Tuning a nanobody against a bacterial response regulator receiver protein

A glutamate juts from a helix of our target, a bacterial response regulator receiver protein, with an arginine one turn away and hydrophobic side chains close by. Here we compare nanobody variants against this mixed surface. Every structure and every shift in binding comes from computation, and none has been checked by experiment.

Target sequence: MARIMIIDDSLVARMSLKACIPKDAGHELTEGNDGSVAIELYQSFKPDVTFMDLTMPGVDGIVALEAIRRLDPSARVIILTADIQRRTIERVTELGACAVVKKPPAKEAVLAELDKVLADGTKP

Starting binder: QVQLQESGGGLVQPGGSLRLSCAASGFTFDAFIMSWVRQAPGEGREWVSSIFIRSGFTYYDDSVKGRFTIARDNVKNTLYLLMDSLKSDDTAVYYCTTTIIDIRRRRAYLVWGQGTQVTVSS

Folding the sequences together gives this model.
């Protein structure tokens, strides 16, 4: 059982990601549609893992990742992006992302990364 | 640029009360959260309470819930922490923090005050 936060400005993208997460595993989910919401929800919801899109208007996923990692250096954020250029991956890794998953995410990829994060019980 | 200055700390007996203040200057419209964080000697930093700027919702660590109250005066640009029923475990340096977003530079910053000492001792 985990607290899972899903951040993407596209409703369809959020629905698709939710469909990848086992409904009967007792996970608690919350959603947000931009980076500023993500930062606020991080403190109030206290997620075990965050799935976050990079491309959002206003506060984007890179800015939100930096803000969240400064608030909590142990934060576990999985980046979702259609753009897998090396420079992008290096930047989000430098900021502390746990993983990068290509959009549209395959269910197996989502579950693998979720399992890795949940198996690491070192969350503060 | 944002600057934070805490005041109101001091020595108090168990069961006593204190009110901490955090004066903010140079505030930007992109501030999202203001928080209190404390650090006891030899310990890591511990989040105490937050207020969300746009929603006004307040949240507390379980160890202080029911005893501490966070409040913000938007006119004076001041954050408060009212601490009641103080215990020796509350002894720490208390820091005010805020999250600042610079959209133009695509950066996020966490700003810290200098801290104010609270000591709860008989």
């Amino acid at each position: 059982m985990a607290r899972i936060m899903i951040i993407d400005d596209s409703l369809v993208a959020r629905m698709s990601l939710k469909a990848c997460i086992p409904k009967d595993a007792g996970h608690e989910l919350t959603e947000g549609n931009d980076g500023s919401v993500a930062i606020e929800l991080y403190q109030s919801f206290k997620p075990d893992v965050t799935f976050m899109d990079l491309t959002m208007p206003g506060v984007d996923g890179i800015v939100a990742l930096e803000a969240i990692r400064r608030l909590d250096p142990s934060a576990r954020v999985i980046i979702l992006t259609a753009d897998i250029q090396r420079r992008t991956i290096e930047r989000v890794t430098e900021l502390g992302a746990c993983a990068v998953v290509k959009k549209p995410p395959a269910k197996e990829a989502v579950l693998a990364e979720l399992d890795k994060v949940l198996a690491d019980g070192t969350k503060p | 640029q944002v600057q934070l200055q805490e005041s109101g700390g001091g020595l108090v007996q168990p069961g006593g009360s204190l009110r901490l203040s955090c004066a903010a200057s140079g505030f930007t419209f992109d501030a999202f959260i203001m928080s209190w964080v404390r650090q006891a000697p030899g310990e890591g930093r511990e989040w105490v309470s937050s207020i969300f700027i746009r929603s006004g919702f307040t949240y507390y660590d379980d160890s202080v819930k029911g005893r501490f109250t966070i409040a913000r005066d938007n006119v004076k640009n001041t954050l408060y922490l009212l601490m009641d029923s103080l215990k020796s475990d509350d002894t720490a340096v208390y820091y005010c923090t805020t999250t600042i977003i610079d959209i133009r530079r695509r950066r996020a910053y966490l700003v810290w005050g200098q801290g104010t000492q609270v000591t709860v001792s008989s």

Numbering runs sequentially along each chain, with no antibody scheme, and mutations are always in the binder.

1. Problem: Is T99L better, worse or the same for binding, compared with the starting design? Solution: Far better, by prediction. In the binder's CDR3 loop, Thr99 only grazes target Ala67 and Leu71, whereas leucine packs against both. The longer, nonpolar side chain probably fills this hydrophobic patch more fully. T99L is carried forward.

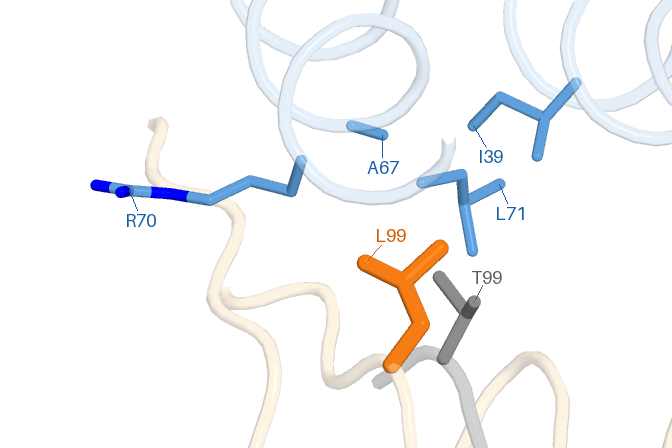
T99L near target Ala67 and Leu71, with the old side chain gray, the new one orange and target residues blue. Here and below, any dashes link polar atoms that lie close in one sampled model; some don't hold up in repeat predictions, and the text doesn't count them.

2. Problem: What do R107S and Y109P do to complex formation? Solution: It is predicted to be disfavoured. In CDR3, serine gives up Arg107's packing and salt bridge with target Glu66, while proline, like Tyr109, hardly reaches the target. Either the shorter side chain or a stiffened loop could be responsible.

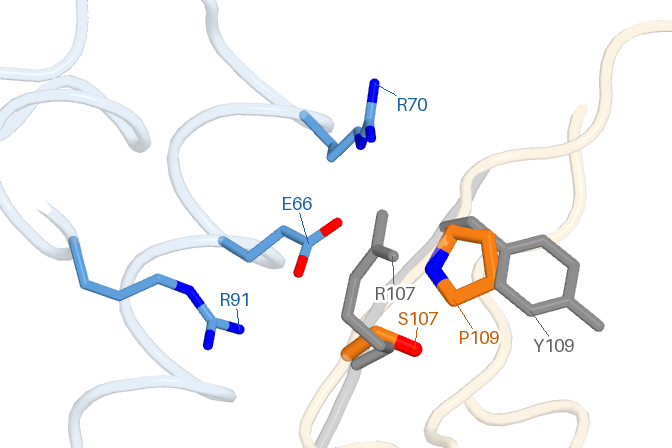
R107S and Y109P beside target Glu66, Arg70 and Arg91.

3. Problem: Do Y59H and R107L weaken or strengthen the association? Solution: They are predicted to weaken it. In CDR2, histidine keeps Tyr59's contact with target Ser44 but lacks its hydrogen bond to target Glu40. Binder Leu107 only brushes target Glu66, so two acidic residues lose polar partners at once.

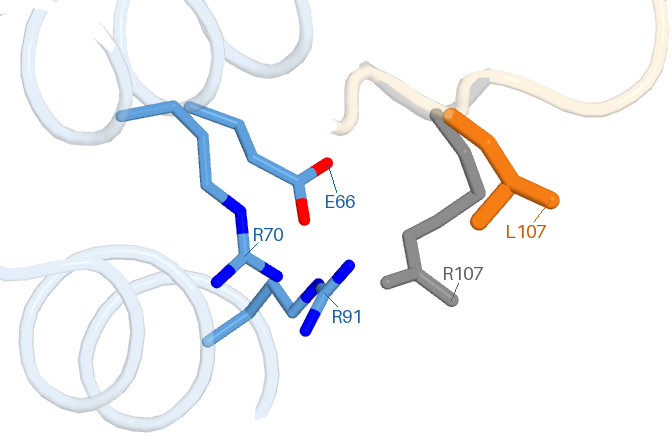
R107L with target Glu66, Arg70 and Arg91.

4. Problem: How does the R54E, S55Y variant compare with the best design so far? Solution: Predicted binding is far worse. Neither CDR2 position grips the target before or after, so their contacts explain little. The charge reversal may be unwelcome near an acidic surface, and binder Ala108 also loses its backbone hydrogen bond to target Arg70.

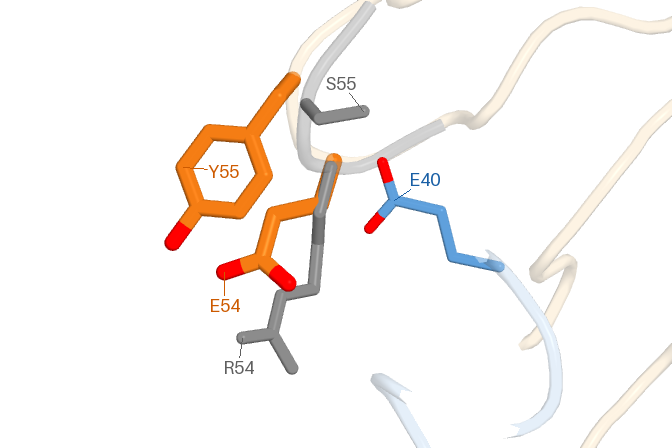
R54E and S55Y near target Glu40.

5. Problem: How do L99R and R106Q affect complex formation? Solution: It is predicted to be strongly disfavoured. No reliable bound arrangement emerges, leaving the new contacts unknown. Arginine plausibly suits the patch at target Ala67 and Leu71 poorly, and neutral glutamine cannot reproduce binder Arg106's salt bridge to target Asp60.

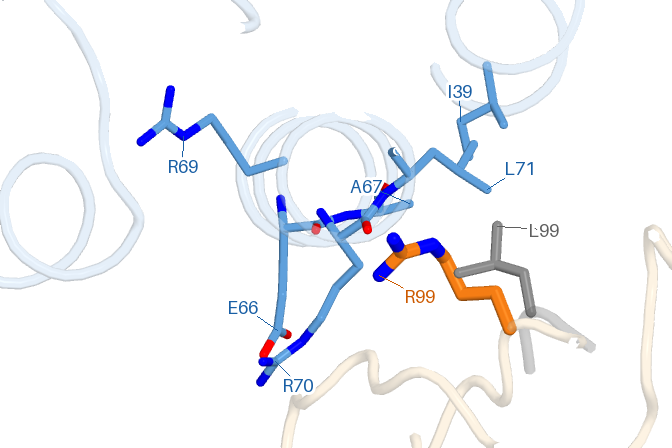
L99R laid onto the earlier design's pose, near target Ala67, Arg70 and Leu71.

6. Problem: Do Y59T and L110V tighten or loosen binding? Solution: They loosen it in the model. Binder Thr59 still rests on target Ser44, and binder Val110 on target Arg70. However, the tyrosine's hydrogen bond to target Glu40 disappears, presumably because threonine's hydroxyl cannot reach that far.

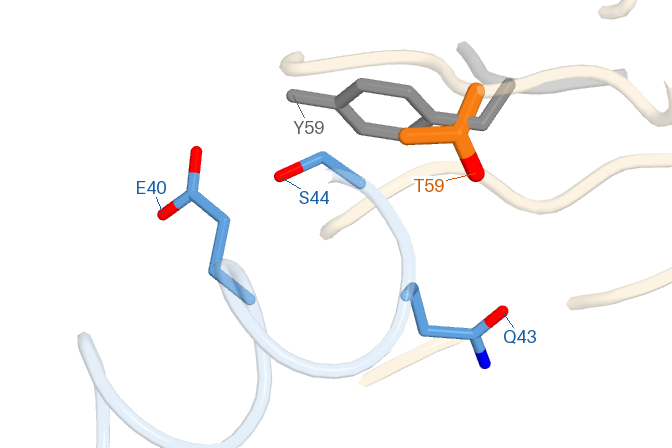
Y59T alongside target Glu40, Gln43 and Ser44.

7. Problem: Is binding better, worse or the same with Y59W and L99I? Solution: Far worse, as computed. Tryptophan meets target Ser44 but makes no hydrogen bond to Glu40. Isoleucine keeps target Leu71 and loses Ala67, suggesting that where the side chain branches matters, although the two mutations' effects cannot be separated.

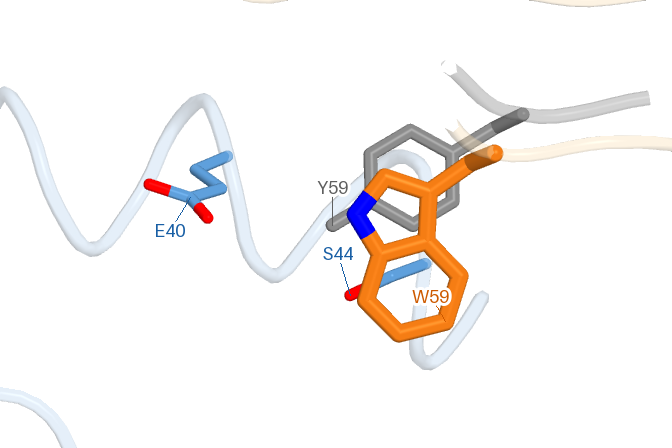
Y59W next to target Glu40 and Ser44.

8. Problem: What should F32Q and I33S do to complex formation? Solution: They are predicted to leave it about the same. These polar CDR1 replacements give up packing on target Ser36, Ile39 and Leu71. New CDR2 contacts may compensate: binder Ser55 hydrogen-bonds to target Glu40, and binder Phe57 settles against target Ser44. Neither mutation is kept.

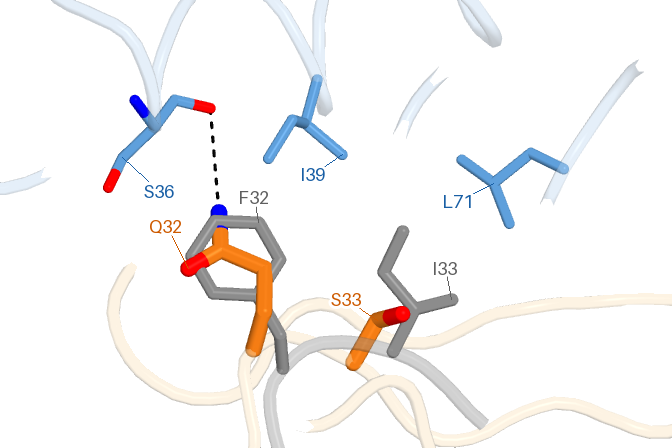
F32Q and I33S with target Ser36, Ile39 and Leu71.

9. Problem: Do S50D and L99I strengthen or weaken the association? Solution: The modelled association weakens. In CDR2, aspartate preserves Ser50's hydrogen bond to target Gln43, while binder Ile99 again misses target Ala67. That repeated loss points toward leucine's shape, though the added charge may also carry a cost.

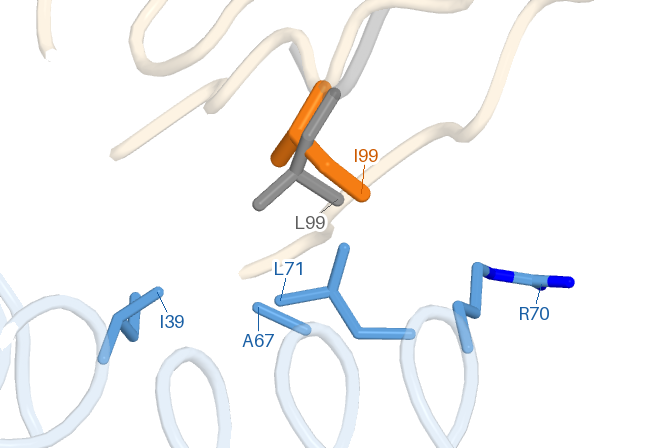
L99I among target Ile39, Ala67, Arg70 and Leu71.

10. Problem: Is Y109E better, worse or the same as the best design so far? Solution: About the same, by prediction, and it is not kept. Binder Tyr109 only skims target Arg70, and glutamate finds no lasting partner. Binder Arg107's salt bridge to target Glu66 also drops out, so that bridge alone may not be decisive.

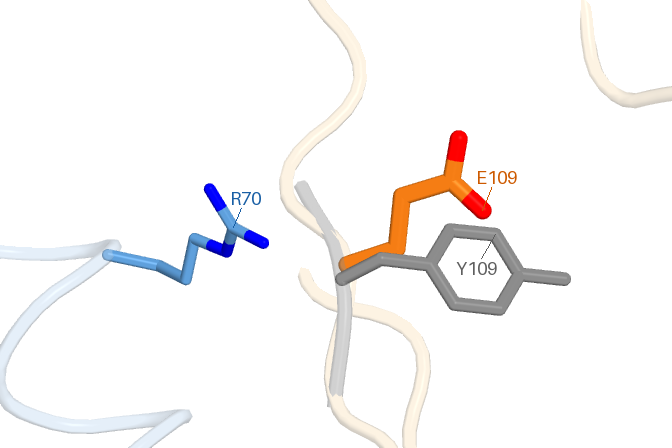
Y109E near target Arg70.

11. Problem: How does complex formation respond to F52G and R106V? Solution: It is expected to be heavily disfavoured, and the model cannot place the binder with confidence. Glycine removes the CDR2 ring that lies against target Ile39, Glu40 and Gln43, while valine removes the charge paired with target Asp60. Either loss could matter.

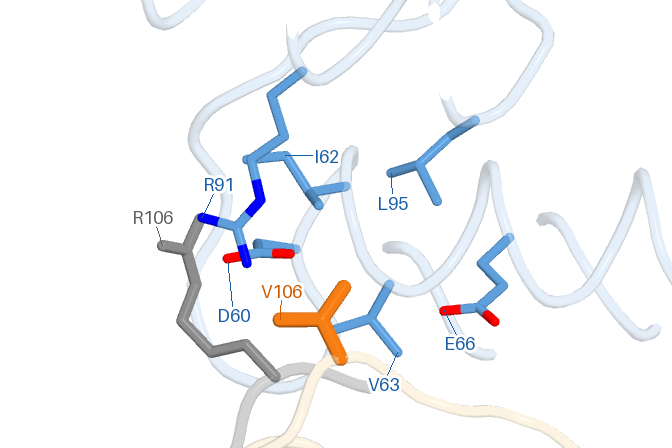
R106V near target Asp60, Ile62 and Val63.

12. Problem: Do I33L and F57S weaken or strengthen the association? Solution: They are predicted to strengthen it. Binder Leu33 contacts target Leu71 as isoleucine does. In CDR2, Ser57 hydrogen-bonds to target Glu40, which phenylalanine scarcely reaches. A hydroxyl plausibly suits that carboxylate, but neither mutation is tested alone. Both are carried forward.

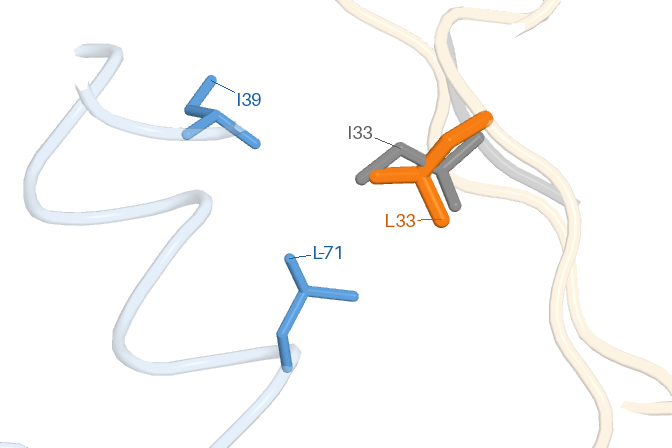
I33L beside target Ile39 and Leu71.

13. Problem: Where does the S57T, L110S variant stand against the best design so far? Solution: Its computed binding is worse. Threonine loses the hydrogen bond to target Glu40 despite having a hydroxyl. In CDR3, serine seems too small to replace Leu110's packing against target Arg70.

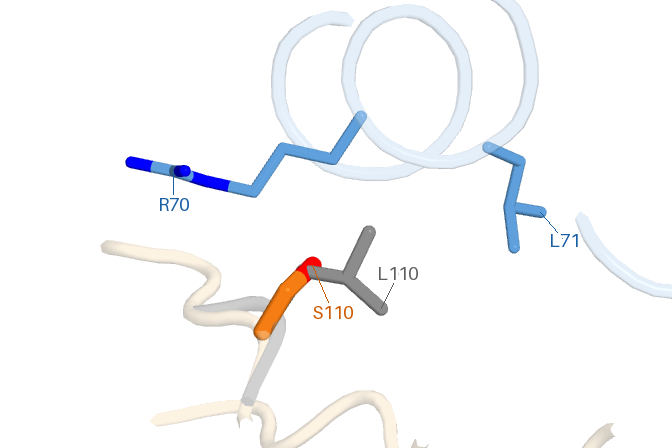
L110S with target Arg70 and Leu71.

14. Problem: What do F52I and I101L mean for complex formation? Solution: It is predicted to be favoured. In CDR3, Leu101 reaches target Ile39 and Val59 as well as Val63. Binder Ile52 retains only target Glu40, and binder Ser57 loses its hydrogen bond. Broader hydrophobic packing may outweigh these losses. Both mutations are carried forward.

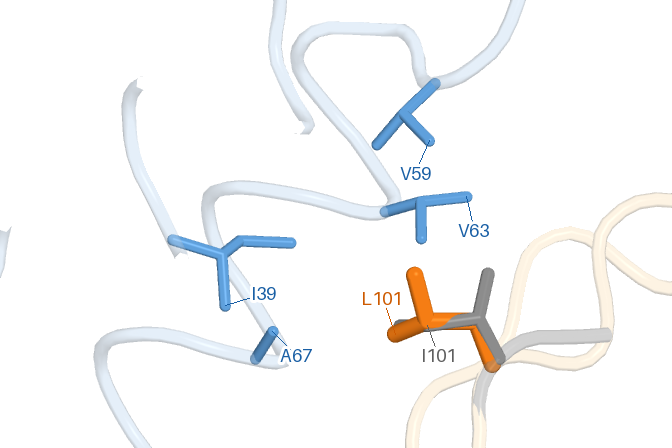
I101L among target Ile39, Val59, Val63 and Ala67.

15. Problem: Do F32T and R107N tighten or loosen binding? Solution: They loosen predicted binding greatly. Threonine abandons Phe32's contacts with target Ser36 and Ile39, and asparagine loses the packing and salt bridge at target Glu66. The salt bridge from binder Asp61 to target Lys46 also breaks, so several losses probably add up.

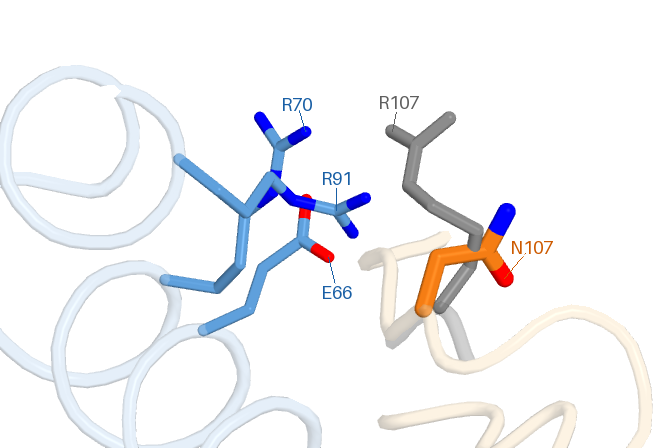
R107N beside target Glu66, Arg70 and Arg91.

16. Problem: Is S50Y better, worse or the same for binding? Solution: Worse, in the prediction. Tyrosine trades serine's hydrogen bond to target Gln43 for packing there and a bond to the backbone of target Ser44. Binder Trp47, Tyr59 and Ala108 each lose a contact, suggesting that the bulky ring disturbs the wider fit.

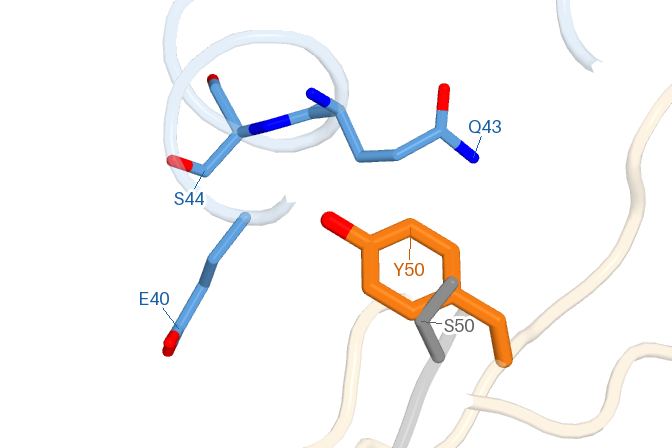
S50Y near target Glu40, Gln43 and Ser44.

The best design overall comes from trial 14. It carries I33L, F52I, F57S, T99L and I101L, and is predicted to bind far better than the start, with a confidently modelled interface.

Final binder: QVQLQESGGGLVQPGGSLRLSCAASGFTFDAFLMSWVRQAPGEGREWVSSIIIRSGSTYYDDSVKGRFTIARDNVKNTLYLLMDSLKSDDTAVYYCTTLILDIRRRRAYLVWGQGTQVTVSS

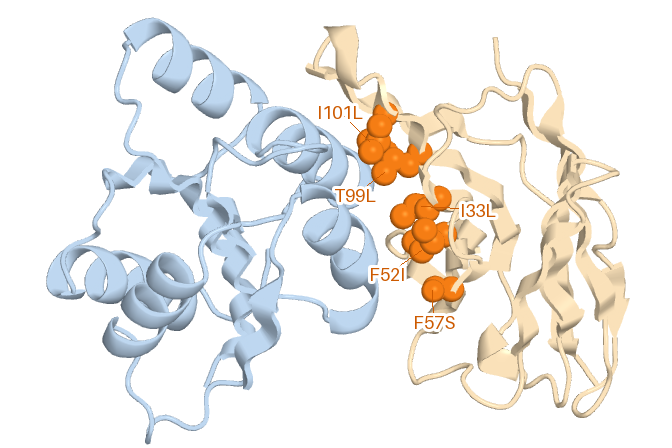
The whole final complex, with the target pale blue, the binder pale orange and side chains that differ from the start as orange spheres.

What does this target want? The predictions favour CDR3 leucines on its nonpolar surfaces: Leu99 on target Ala67, Leu101 across target Ile39, Val59 and Val63, and Leu110 against target Arg70 and Leu71. Only Leu99's benefit is isolated by a single mutation. In CDR1, Phe32 adds packing on target Ser36 and Ile39.

Around that core, the predictions favour matched polar partners. Binder Arg106 and Arg107 pair with target Asp60 and Glu66, and the backbone of binder Ala108 bonds to target Glu66 and Arg70. Binder Tyr59 reaches target Glu40, the binder's small Ser50 meets target Gln43, and framework Asp61 pairs with target Lys46.

They argue against a bulky ring at binder position 50. With the caution due to paired mutations, they also suggest avoiding charge or branching next to the backbone at 99, glycine at 52, smaller side chains at 110, R54E together with S55Y, and replacement of the binder's Tyr59, Arg106 or Arg107.